Scientist: The target is a NusG-like N-terminal domain-containing protein from Bacteroidales.

Target sequence: MEAEKDTEKESEIWYAMRATYRREPDAMRLLEKENLGCFVPMQYKISIKKGKKIRVLVPVVHNLLFVHARPSELKRIKSQVAYLQYITDTRSGQKIIIPDNEMQRFIAVAGSYSDHLLYFQPDELNLSKGTKVRITGGDFEGQEGIFLKVKGSRDRRVVIAIQGVIAVAMATIHPNLIEVIK

Starting minibinder: SKKELRRKRSRVGNMVYDVGEQVLDILPEDDAKEIIKVFEKVNDLISDGEFDKKKIIKLIKKIIKLLKKFGDEDLEKLIKKLKKIIKKIKE

Every structure here is modelled, so each effect on binding is a prediction rather than a measurement.

For the first round, rate the binder changes R6F+R7W+L24V as positive, negative or null for affinity.

Colleague: Strongly negative, by prediction. In the starting design, our reference, binder R6 rests against target G93, R7 hydrogen-bonds to target R91's backbone, and L24 touches target Y21 and R22. The variant has no reliable pose, and no single change can be blamed.

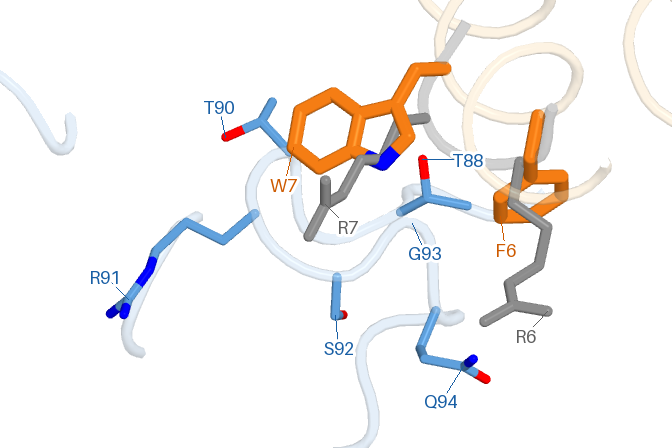
Binder R7W and R6F near target R91, S92 and G93, with old side chains gray, new ones orange and target residues blue. Each close-up shows one of several predicted models, with close polar atoms joined by dashes; the description keeps to bonds found in a majority of the models.

Scientist: Can E40L out-bind the reference?

Colleague: No, it is predicted to fall short. E40, on the binder's second helix, lies against target Y21 and forms a salt bridge with target R23. Losing that charge pair may be the cost, though leucine's placement is uncertain.

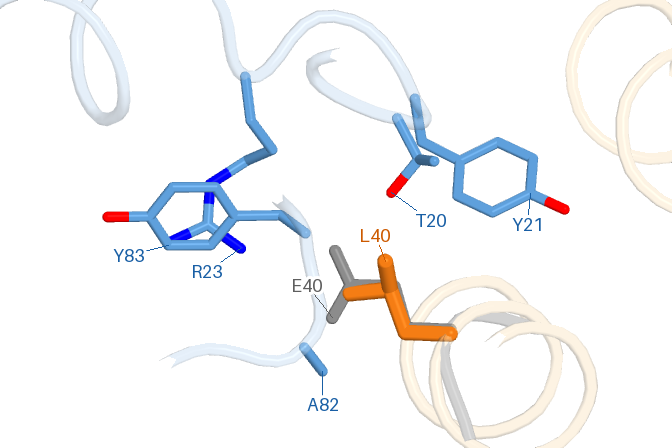
Binder E40L, overlaid on the earlier pose, near target Y21, R23 and A82.

Scientist: What does E21P+E40N+D48S do to affinity?

Colleague: Lowers it sharply, in the model. Binder E21, E40 and D48 pair with target R22, R23 and K78 respectively. Those charges all go, and proline may also distort the first helix. No dependable complex emerges to separate these effects.

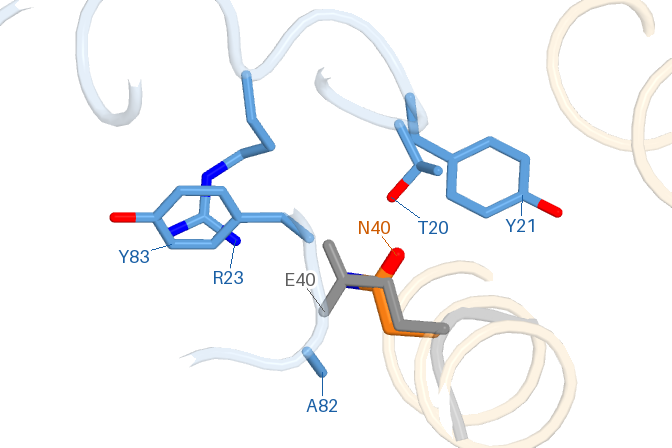
Binder E40N, overlaid on the earlier pose, near target Y21 and R23.

Scientist: What's the effect of G20L on binding, in brief?

Colleague: Very negative, as computed. G20, on the binder's first helix, only grazes target Y21. The variant's pose is unresolved, but I suspect there is too little room for leucine.

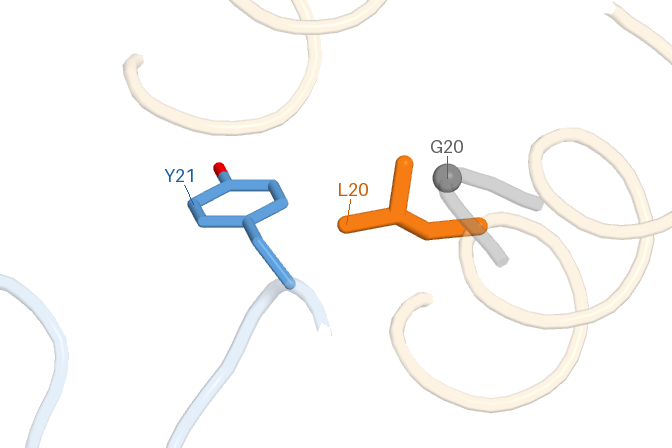
Binder G20L beside target Y21.

Scientist: Should S47D be considered a gain-of-binding variant?

Colleague: Yes, it is predicted to gain binding. Binder loop residue S47 hydrogen-bonds to target Q85. Aspartate stays against Q85 and adds a salt bridge to target K78, which plausibly explains the gain. This variant becomes the reference.

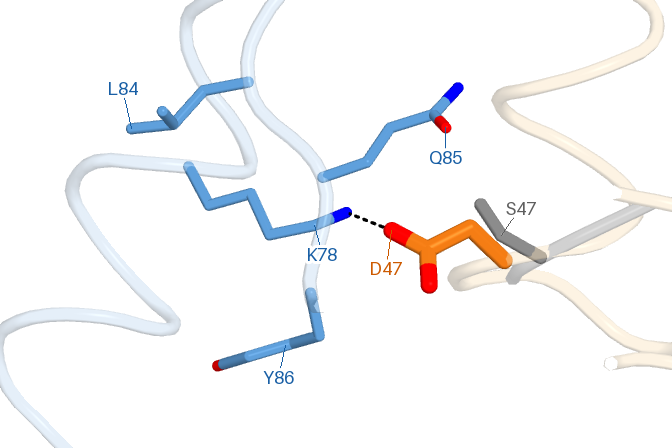
Binder S47D near target K78 and Q85.

Scientist: How would you rate Y17A for affinity?

Colleague: Strongly negative, the model suggests. Y17, on the binder's first helix, nestles among target R18, T20, Y21 and N63, hydrogen-bonding to the last. Alanine probably leaves that space empty, and no convincing pose remains.

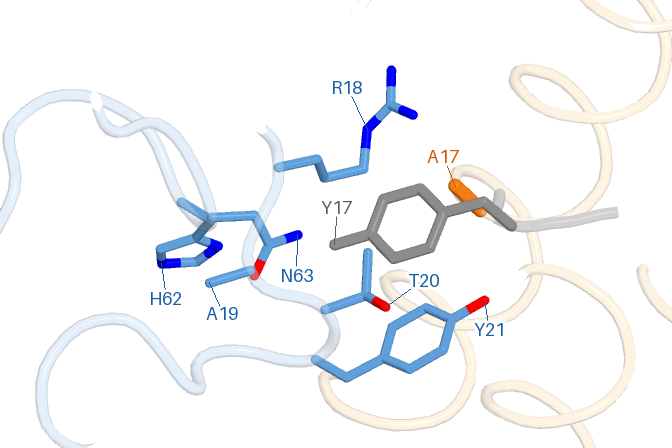
Binder Y17A near target R18, T20, Y21 and N63.

Scientist: Can Y17F out-bind the reference?

Colleague: No, the prediction is roughly a tie. Phenylalanine loses the hydrogen bond to target N63 but keeps the same neighbors, while binder D44 settles against target A82. The hydroxyl therefore looks dispensable. The reference keeps tyrosine.

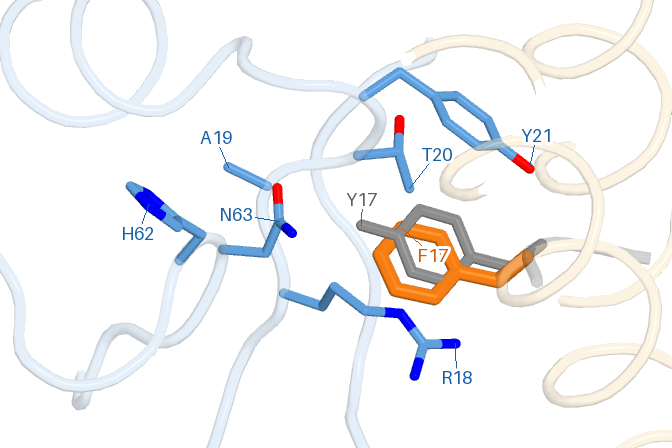
Binder Y17F near target R18, T20, Y21 and N63.

Scientist: What does E40K do to affinity?

Colleague: Lowers predicted affinity greatly. Lysine replaces the acid paired with target R23 with a positive charge. Repulsion is a reasonable inference, although there is no trustworthy pose to show it.

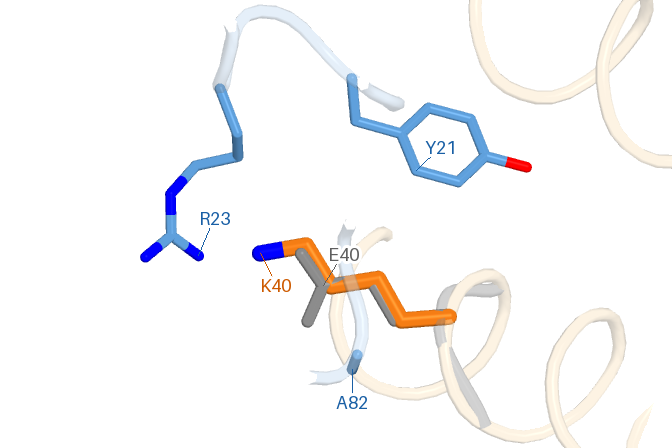
Binder E40K, overlaid on the earlier pose, near target Y21, R23 and A82.

Scientist: What's the predicted effect of E21D+K37E+E40L?

Colleague: Negative. Binder D21 keeps the salt bridge to target R22 but shifts from target Y21 toward H62. Binder L40 touches target Y21 and Y83 without the bridge to R23, and binder position 37 makes no lasting contact either way. Binder Y17 also loses target Y21, and binder R7 its hydrogen bond to target R91. Looser packing around Y21 may matter, but the changes are confounded.

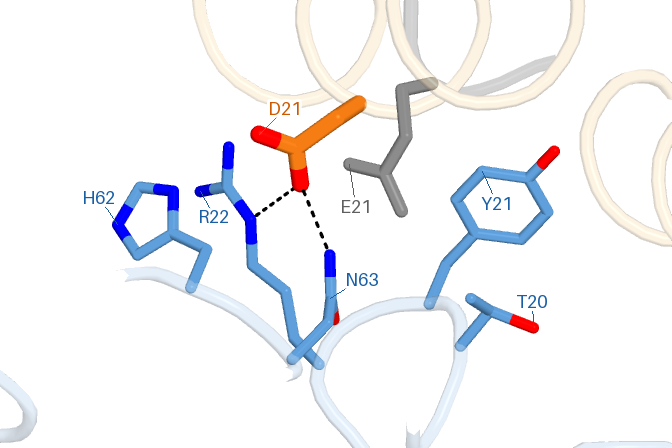
Binder E21D near target Y21, R22, H62 and N63.

Scientist: Does Y17F+D44V+L45A count as a gain-of-binding variant?

Colleague: Yes, it gains binding in the model. Binder F17 preserves the ring contacts. On the second helix, V44 sits against target A82, whereas aspartate only brushed target K78, V81 and Q85. Binder position 45 has no stable contact before or after. Binder R6 and N43 gain hydrogen bonds to target S92 and Q85 respectively, though some packing by binder N43 and D47 is lost. A nonpolar partner may suit A82, but the credit belongs to the set, and all three changes join S47D in the reference.

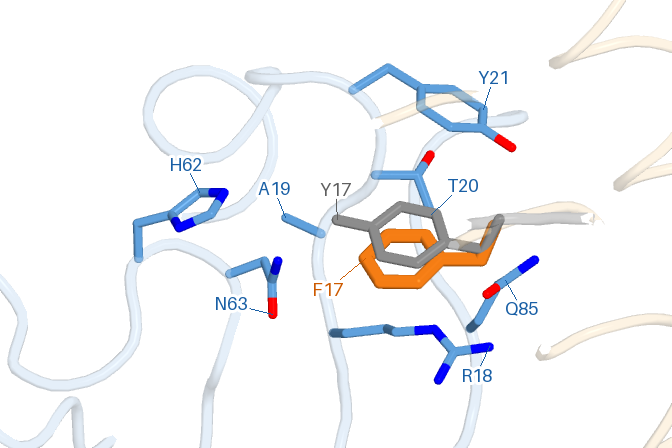
Binder Y17F near target R18, Y21, N63 and Q85.

Scientist: Rate F17L: positive, negative or null?

Colleague: Strongly negative for predicted affinity. Leucine still reaches target T20 and Y21 but loses R18 and N63, and binder R6 comes away from target S92, G93 and Q94. New hydrogen bonds from binder E21 don't compensate. A broad, flat ring apparently spans this site better than a branched chain.

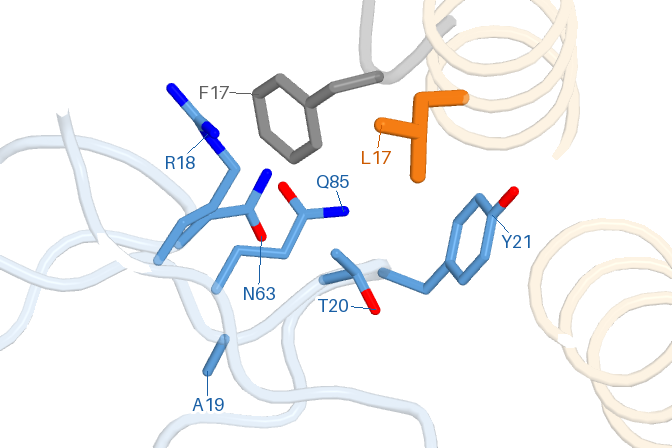
Binder F17L near target R18, T20, Y21 and N63.

Scientist: Can S10R+N14Y+G20L out-bind the reference?

Colleague: No, it is expected to fall far short. On the binder's first helix, S10 hydrogen-bonds to target T88 and N14 to target R18. All three replacements add bulk, and the variant cannot be placed reliably. G20L is damaging alone in the starting design, so it may suffice here.

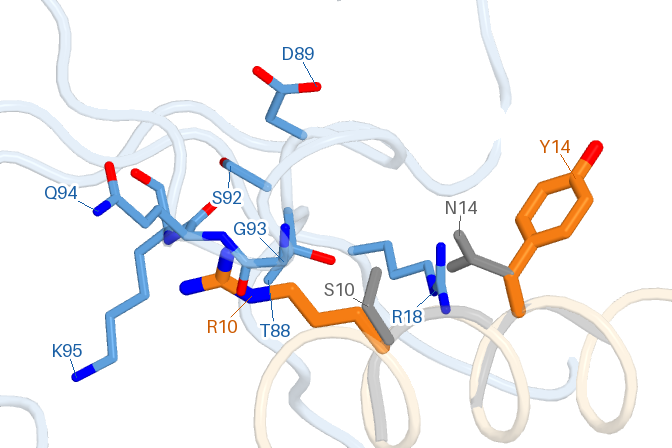
Binder N14Y and S10R, overlaid on the earlier pose, near target R18 and T88.

Scientist: What does F17H do to affinity?

Colleague: Lowers it steeply, by prediction. Histidine keeps target R18, T20 and Y21 and even hydrogen-bonds to Y21's backbone, but no longer touches N63. Alongside alanine, leucine and tyrosine, this suggests that a large, mostly nonpolar ring matters more here than a hydrogen bond.

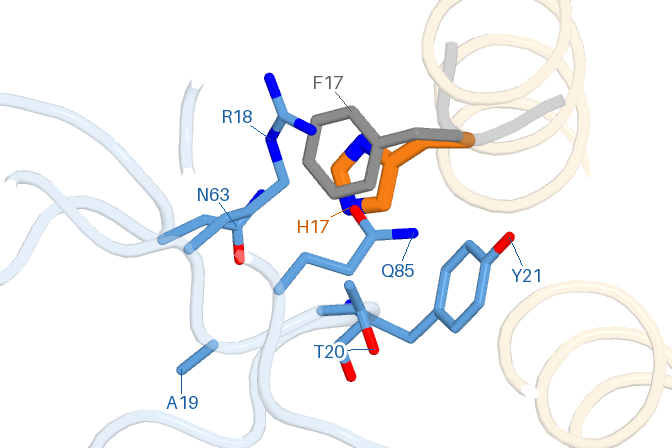
Binder F17H near target R18, T20, Y21 and N63.

Scientist: Briefly, what's the effect of S10L on binding?

Colleague: Very negative, as modelled. Leucine cannot make serine's hydrogen bond to target T88 and merely skims T88 and G93. Binder R6 and R7 also lose contacts with that target loop, so a small polar residue probably lets the helix sit closer.

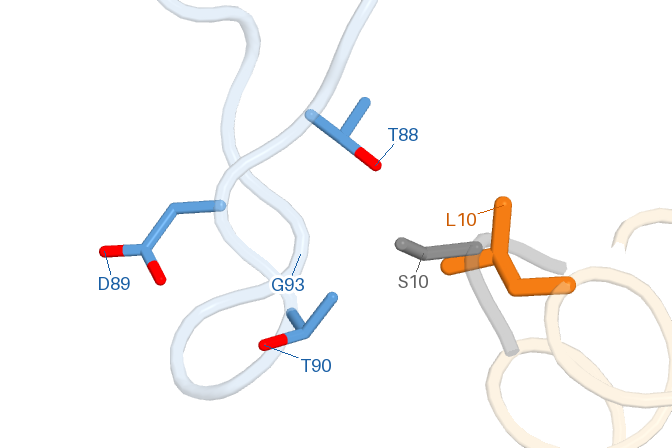
Binder S10L near target T88 and G93.

Scientist: Should V44A be considered a gain-of-binding variant?

Colleague: No, it is predicted to lose a great deal. Alanine still touches target A82, but binder E40 no longer does, and binder R6 loses target S92 and Q94. Valine's extra bulk seems useful, though the contacts don't fully explain so large a drop.

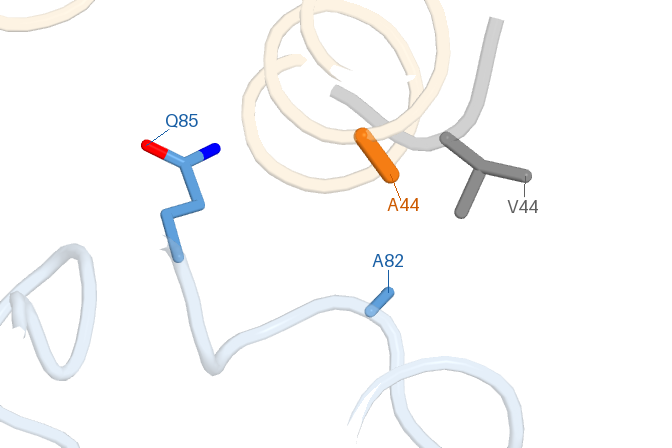
Binder V44A near target A82 and Q85.

Scientist: Rate E40L for affinity on the current reference.

Colleague: Positive, the model predicts, and it is kept. Leucine gives up the salt bridge but lies against target Y21, R23, A82 and Y83, while binder N43 gains hydrogen bonds to target T20 and the backbone of A82. Both earlier variants with L40 lose, and both have binder D44. Perhaps V44, a helical turn away, now completes a nonpolar patch with leucine, although other positions differ too.

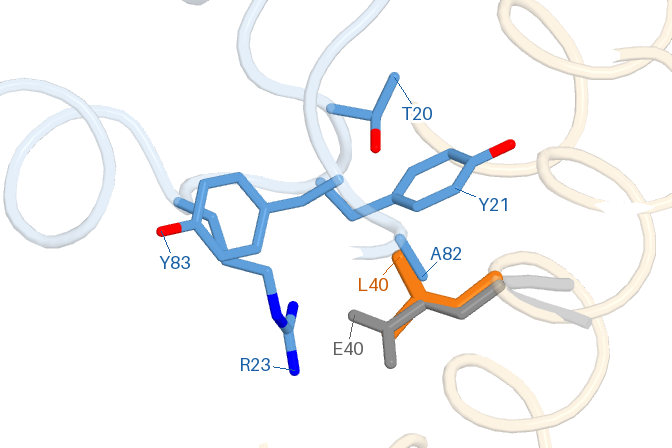
Binder E40L near target Y21, R23, A82 and Y83.

Scientist: Which design is best overall?

Colleague: The one carrying Y17F+E40L+D44V+L45A+S47D, predicted to bind far better than the start, with a confidently modelled interface.

Its sequence: SKKELRRKRSRVGNMVFDVGEQVLDILPEDDAKEIIKVFLKVNVAIDDGEFDKKKIIKLIKKIIKLLKKFGDEDLEKLIKKLKKIIKKIKE

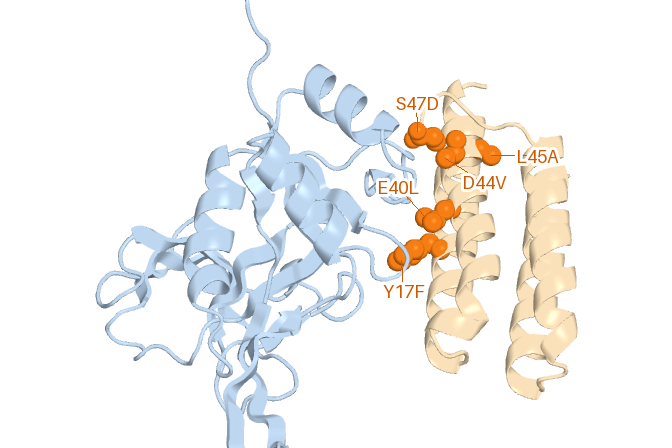
The final complex, with the target pale blue, the binder pale orange and side chains that differ from the start as orange spheres.

Scientist: What does this target want from a binder?

Colleague: The predictions favor phenylalanine or tyrosine at binder position 17, spanning target R18, T20, Y21 and N63, with binder L24, I36 and F39 also surrounding Y21. Near target A82 they favor binder V44 and, in that setting, L40.

Around this core, they favor acids at binder positions 21 and 25 for target R22, and at 47 for target K78. Compact polar residues at binder positions 10, 14 and 43 supply hydrogen bonds, while binder R6 and R7 lie along the target loop from R91 to Q94.

They argue against leucine at binder positions 10 or 20, smaller side chains at 17 or 44, and lysine at 40. Trading the salt bridge at 40 for nonpolar packing appears to pay only when the surrounding residues support it.